Reshaping a minibinder against Nocardia carboxymethylenebutenolidase

The starting design was a helical minibinder of 63 residues, with its second and third helices lying against carboxymethylenebutenolidase from Nocardia.

Target sequence: MTATHGMSVDVRTPDGVADAYLTSPADGAAHPGVLVIQDGFGLRPSLRALADRIAAHGYTVLLPNAYYRHGRAPVIELPDFIDPARRPEIFQQVFPMIRDLTPERWRSDAGAYLDRLATSPKVTAGKAGVTGYCMGARLAVLTVAMFPDRVAAAAGFHGGPLVTDTADSPHRSVGNITGELYFAHAGEDDHMTAEHIGAFDKALADAGVRHRTEVYAGAHHGFTQADTSAYDPEAAERHYDELLALFDRNLRR

Starting binder: MSKSSAIEELKRAIKRYKALRRKNEELSDDAYSDFIQHLFSNFLYNVDDKDFDEMLELMKALL

Backbone model:
């Protein structure tokens, strides 16, 4: 695992300036670009550590503050360990920010984030990879669908909702995807029932998308989040293995 | 879908939960947190804008 160098950067968007974490191998070379999309809790030490872990395998990673319209990160106060008893109160605070991030706003923001990667001297030419967590998995689907010429691979973990009754449901937007997808769902996750997982997988298959869908048996929603009780070290390591394999085959050569 | 459909479905789900809770009075902090998160996340994208504040108030009342 290669040492990394991480820093705060600003990304200009059509709506303002998004603070972001940019991390890359500390080897003075350019590497393929990866966009990491936050969970509902937002930028914090555990999420930056996840970005660093990806970067240590030869990637330049941008982790933007998706909530930048509401302030610089951290946009809400979070304890070092996010106690289950505190989670409902925290969700009440973040739900307005999640709701505010409409598909139209995300299209605008994601375009700017991909531009920031494409113009960085730390990023090699070529399409980017995308990975997202919880709400970020939903946004990862949207990103690879909205920017098929810019994104070669997308992954999502303990995501949801990916299937809804509304016209803007992510599963209805997969027809334009040209990249490869890897999606892993928690076996114990009411955000994505077996029926929802099946419907999302079917939508990808019907659209001819190269993809793999897995269910991590015994894992709960949030299994990658090292600062929560949902953290599952075995599932988290499996997610890194699958993510890095996906990026290696799609972002190199 | 109509606005009363989503917010009214949420109210029915809360009522059902409260009825089951009276019958089964023990939930761990983890189980309660998971229920609240699951219930309200299912409606986060479906509730109309004018009902969103009411949704947040319903959530607060269960905290």
């Amino acid at each position: 695992m290669t040492a990394t160098h991480g820093m705060s950067v600003d990304v200009r968007t059509p709506d303002g300036v998004a603070d972001a974490y940019l991390t890359s191998p500390a080897d003075g070379a350019a590497h393929p670009g990866v966009l990491v999309i936050q969970d509902g809790f937002g930028l914090r030490p555990s999420l930056r550590a996840l970005a660093d872990r990806i970067a240590a395998h030869g990637y330049t990673v941008l982790l933007p503050n998706a909530y930048y319209r509401h302030g610089r990160a951290p946009v809400i106060e979070l304890p070092d360990f996010i106690d289950p008893a505190r989670r409902p109160e925290i969700f009440q605070q973040v739900f307005p920010m999640i709701r505010d991030l409409t598909p139209e706003r995300w299209r605008s923001d994601a375009g700017a984030y991909l531009d920031r990667l494409a113009t960085s001297p730390k990023v090699t030419a070529g399409k980017a990879g995308v990975t997202g967590y919880c709400m970020g998995a939903r946004l990862a689907v949207l990103t690879v669908a909205m920017f098929p010429d810019r994104v070669a691979a997308a992954a999502g973990f303990h995501g949801g909702p990916l299937v809804t009754d509304t016209a803007d449901s992510p599963h209805r937007s997969v027809g334009n995807i040209t990249g490869e997808l890897y999606f892993a769902h928690a076996g114990e996750d009411d955000h994505m029932t077996a029926e929802h997982i099946g419907a999302f997988d079917k939508a990808l298959a019907d659209a001819g998308v190269r993809h793999r869908t897995e269910v991590y048996a015994g894992a709960h929603h949030g299994f990658t989040q090292a600062d929560t009780s949902a953290y599952d070290p075995e599932a988290a390591e499996r997610h890194y293995d699958e993510l890095l394999a996906l990026f290696d085959r799609n972002l190199r050569r | 879908m109509s606005k009363s459909s989503a917010i009214e479905e949420l109210k029915r789900a809360i009522k059902r939960y409260k009825a089951l809770r009276r019958k089964n009075e023990e939930l761990s902090d983890d189980a309660y947190s998971d229920f609240i998160q699951h219930l309200f996340s299912n409606f986060l994208y479906n509730v109309d804008d004018k009902d969103f504040d009411e949704m947040l108030e319903l959530m607060k009342a269960l905290l």

Most of the interface followed the target's helical stretch from P84 to R99, while the binder's second helix also reached R138, P161, D190 and H191. All structures and changes in binding described here were computed, and none was checked by experiment. Each step modified the working design, meaning the best one so far.

The first step combined L56→F and K60→F. The binder's L56 had rested on target F95 and made a backbone hydrogen bond to Q92, which K60 only grazed. Predicted affinity fell far below that of the working design. The variant could not be placed reliably on the target; perhaps two rings crowded this part of the third helix.

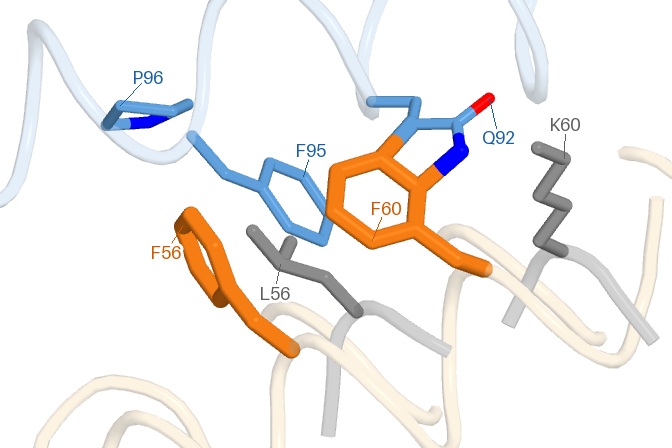
L56→F and K60→F near target Q92, F95 and P96, with old side chains in gray, new ones in orange and target residues in blue. Here and below, any dashes link polar atoms that lie close in one sampled model; the text follows the consensus of the predictions, so the two can differ.

Next came S33→N, L44→W, N46→H and L63→G. On the target, S33 had hydrogen-bonded to the P84 backbone and touched P88, L44 had lain against F95 and I98, N46 had brushed T164 and T166, and L63 had covered P88 and E89. My read of the prediction was a large loss in affinity. No dependable binding mode emerged, and no single substitution could be blamed.

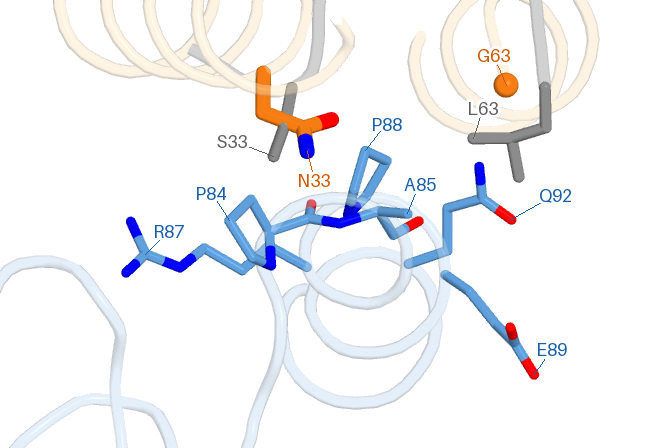
S33→N and L63→G beside target P84, R87, P88 and E89.

S33→Y, L44→A, D49→I and L63→F revisited three of those positions and added D49, which had formed a salt bridge with target R99. There was reason to expect much weaker binding. The binder's position was again uncertain. Isoleucine cannot form that bridge and alanine offers little hydrophobic surface, so either may have contributed.

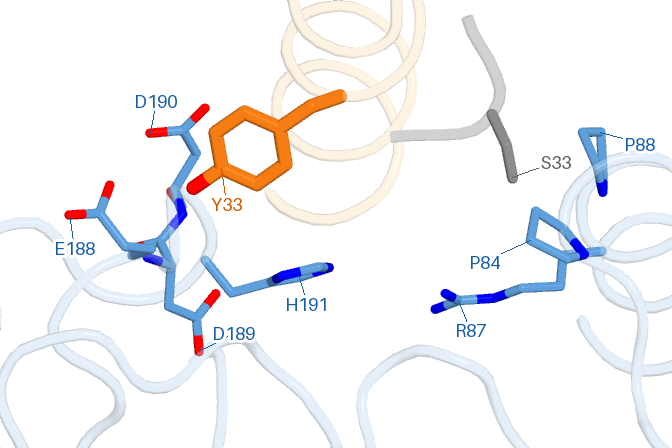
S33→Y, overlaid on the earlier design's pose, near target P84, R87, P88 and D190.

The fourth step made S33→H, S41→I, L44→F and L56→N. S41 had sat against target H191, and the others along the stretch from P84 to R99. This form was predicted to grip far less tightly, and it had no trustworthy pose. Enlarging three side chains on the second helix could have kept it from seating.

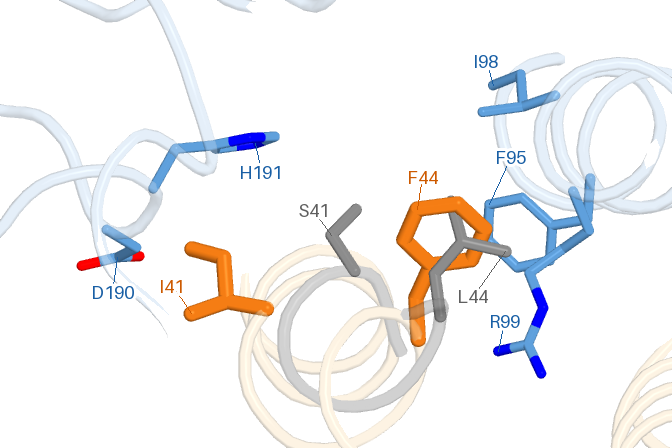
L44→F and S41→I with target F95, I98, R99 and H191.

D48→E was paired with F52→N. D48 had only skimmed target R99, whereas F52 had nestled among F95, P96 and R99. Modelled affinity ended well below the working design's. No clear complex formed in the calculation. I suspected the exchange of a well-seated ring for a small polar group, though it was never tested alone.

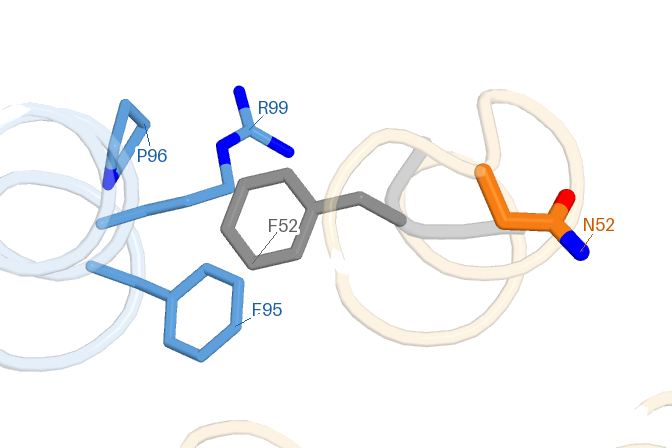
F52→N facing target F95, P96 and R99.

Then came S33→G, I36→Q, N46→K and K60→I. S33 and I36 had both contacted target P88, while N46 and K60 were peripheral. The calculation pointed to a heavy loss in affinity and left the docking unresolved. Glycine tends to loosen a helix and glutamine is a poorer partner for proline than isoleucine, but both explanations were conjecture.

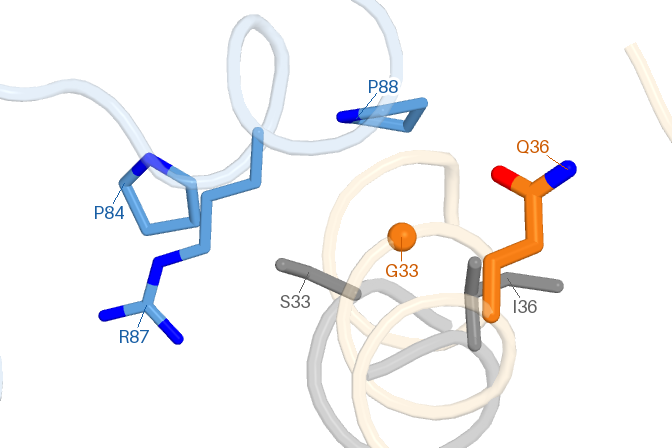
S33→G and I36→Q beside target P84, R87 and P88.

The seventh step joined S41→T, at the contact with target H191, to D48→K, at the fringe of R99. Binding was expected to be stronger, and this became the working design. Both new residues kept their predecessors' contacts. Elsewhere, binder D30 gained a hydrogen bond to target S229 and S33 one to R87, while L56 left F95. Threonine's extra methyl may have adjusted the helix's seating, but the credit belonged to the pair.

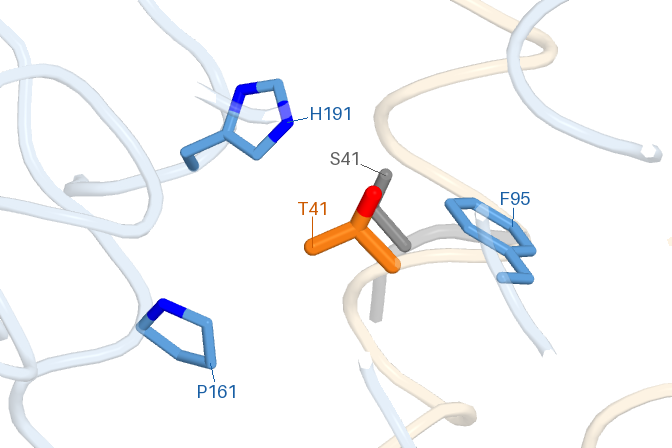
S41→T near target F95, P161 and H191.

I36→Y and Y45→M followed. I36 had leaned on target P88, and Y45 had fitted among I98, R138 and P161. The resulting binder was predicted to hold much less tightly. Y36 reached F91 and hydrogen-bonded to Q92, but M45 scarcely met R138 and P161, and binder M59 lost Q92 and F95. Methionine probably could not replace the broad tyrosine ring, and Y36 may also have displaced M59.

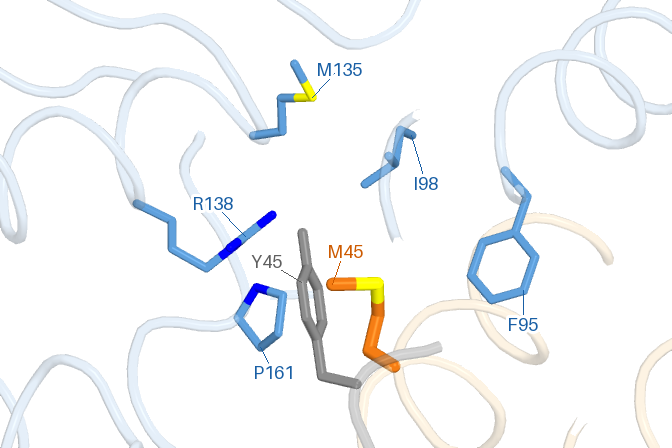
Y45→M among target I98, M135, R138 and P161.

H38→E was tried with M59→T. H38 had touched target H191 and hydrogen-bonded to the D190 backbone, and M59 had spanned P88, F91, Q92 and F95. Computed affinity dropped far beneath the working design's, with no reliable placement. Glutamate beside D190 could have been repelled, and β-branched threonine may have suited the third helix poorly.

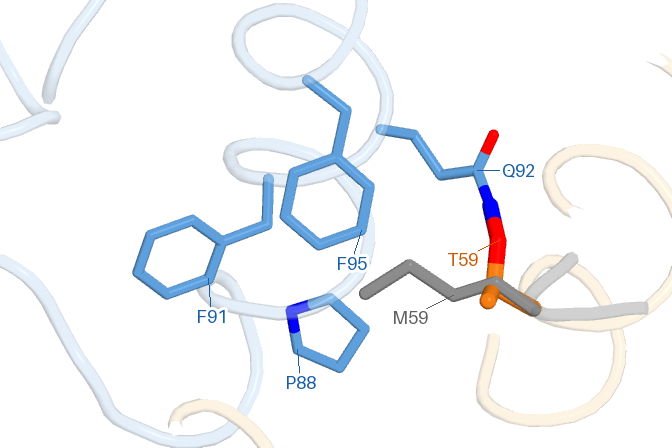
M59→T opposite target P88, F91, Q92 and F95.

S33→W was made alone, replacing a serine that hydrogen-bonded to target R87 and the P84 backbone. I read the prediction as a large loss. Tryptophan retained only the P88 contact, and the disturbance spread: binder D30 lost its bond to S229, I36 left P88, and L56 lost its bond to Q92. The indole was probably too bulky for so close an approach.

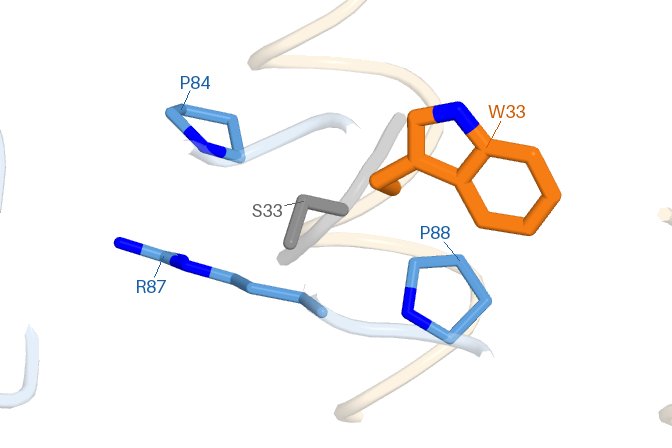
S33→W against target P84, R87 and P88.

The next step combined M55→F and M59→N. M55 had hardly reached target F95, while M59 had spread from P88 to F95. The model gave reason to expect stronger binding, and both substitutions were kept. F55 now lay against F95 and N59 hydrogen-bonded to Q92, although S33 lost its bond to R87. The pair seemed to divide M59's job, giving the target's phenylalanine an aromatic partner and its glutamine a polar one.

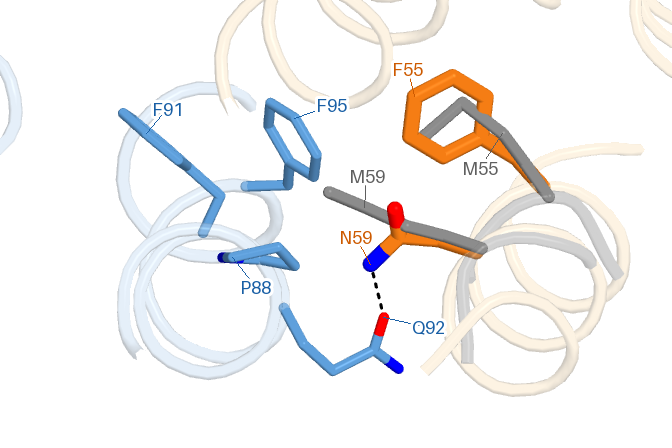
M59→N and M55→F with target P88, F91, Q92 and F95.

S33→A changed a serine that by now only brushed target P84 and P88. The alanine form was predicted to grip more tightly and became the working design. Its methyl tucked against P84, R87 and P88. With the hydroxyl no longer bonded, a small, nonpolar, helix-favoring residue probably fitted better. That agreed with the tryptophan result and with the earlier combinations carrying larger residues or glycine here.

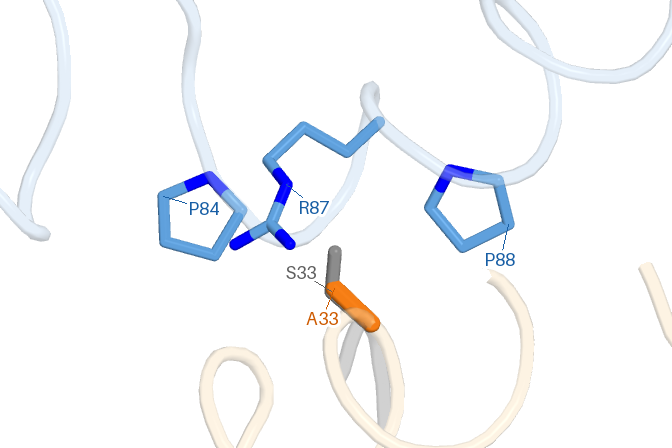
S33→A among target P84, R87 and P88.

D30→Q, Y32→F, H38→A and A61→T came together. D30 had touched target P84 and bonded to S229, Y32 had grazed P88, H38 had engaged D190 and H191, and A61 had no consistent partner. Predicted affinity rose above the working design's, so all four were carried forward. Q30 preserved the old contacts, F32 settled onto P88, and T61 stayed clear. A38 still touched D190 and H191, while binder N42 took over the bond to the D190 backbone. I36 also met P88 and the A33 backbone bonded to R87, though L63 left Q92. Closer seating of the second helix was plausible, but no substitution was isolated.

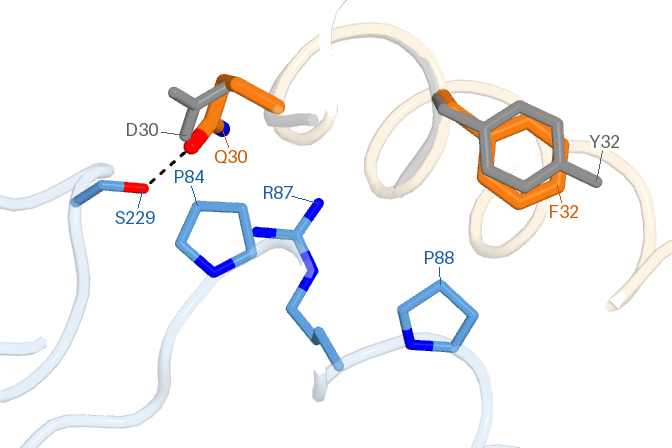
D30→Q and Y32→F near target P84, R87, P88 and S229.

N46→R and L63→I altered the edges, where N46 had skimmed target T164, D165 and T166, and L63 had covered P88 and E89. My read of the prediction was no real difference, and neither was kept. R46 formed a salt bridge with D165 and I63 added Q92, but binder L56 and N59 lost contacts with Q92. The changes may have cancelled, and salt bridges at an exposed rim often add little.

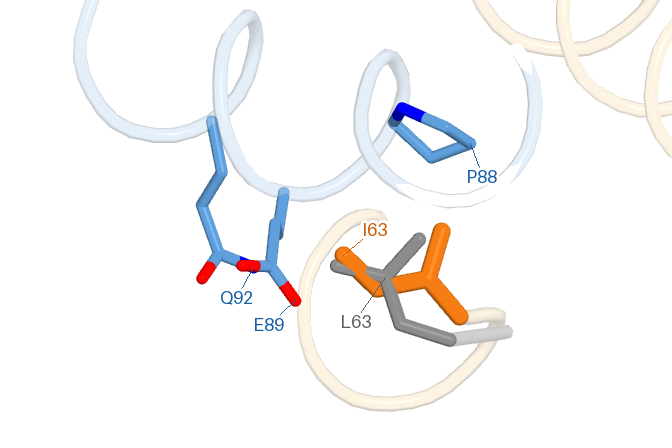
L63→I beside target P88, E89 and Q92.

V47→D replaced a loop residue whose backbone had hydrogen-bonded to target R99. Binding was expected to be much weaker. Despite the nearby arginine, D47 found no lasting partner. Binder N46 picked up T164 and D165, and T41 reached P161, but D29, F32 and A33 lost contacts with A85, P88 and R87, respectively. Valine probably supported a loop shape that positioned the whole second helix.

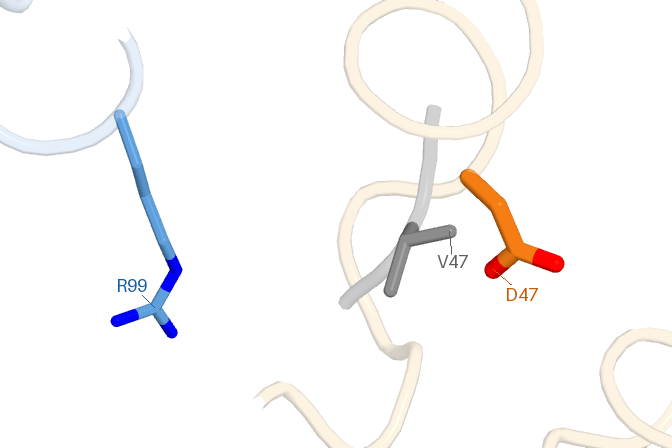
V47→D near target R99.

The best design overall therefore carried D30→Q, Y32→F, S33→A, H38→A, S41→T, D48→K, M55→F, M59→N and A61→T. It was predicted to bind far better than the start, with a confidently modelled interface.

Final binder: MSKSSAIEELKRAIKRYKALRRKNEELSDQAFADFIQALFTNFLYNVKDKDFDEFLELNKTLL

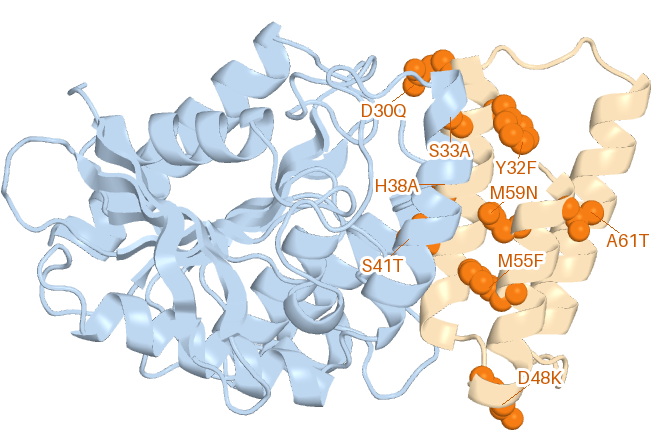
The final complex, with the target pale blue, the binder pale orange and side chains differing from the start as orange spheres.

For this target, the predictions favored a small nonpolar residue at binder position 33, flanked by F32 and I36 against target P88. They favored hydrophobic cover for the target's F95, P96 and I98, supplied by F40, L44, F52, F55 and L56, and a broad ring at 45 against R138 and P161. Target R99 was held by the D49 salt bridge and the backbones of L44 and V47, R87 by D34 and Q37, and Q92 suited asparagine at 59 alongside F55. Compact, uncharged residues at 38 and 41 fitted beside target D190 and H191.

The clearest things to avoid were bulk at 33 and aspartate at 47, each tested alone. Combined substitutions also cautioned, less firmly, against acid at 38, replacing L44, and removing the rings at 45 or 52. Added contacts brought no predicted benefit when they came with losses in this core.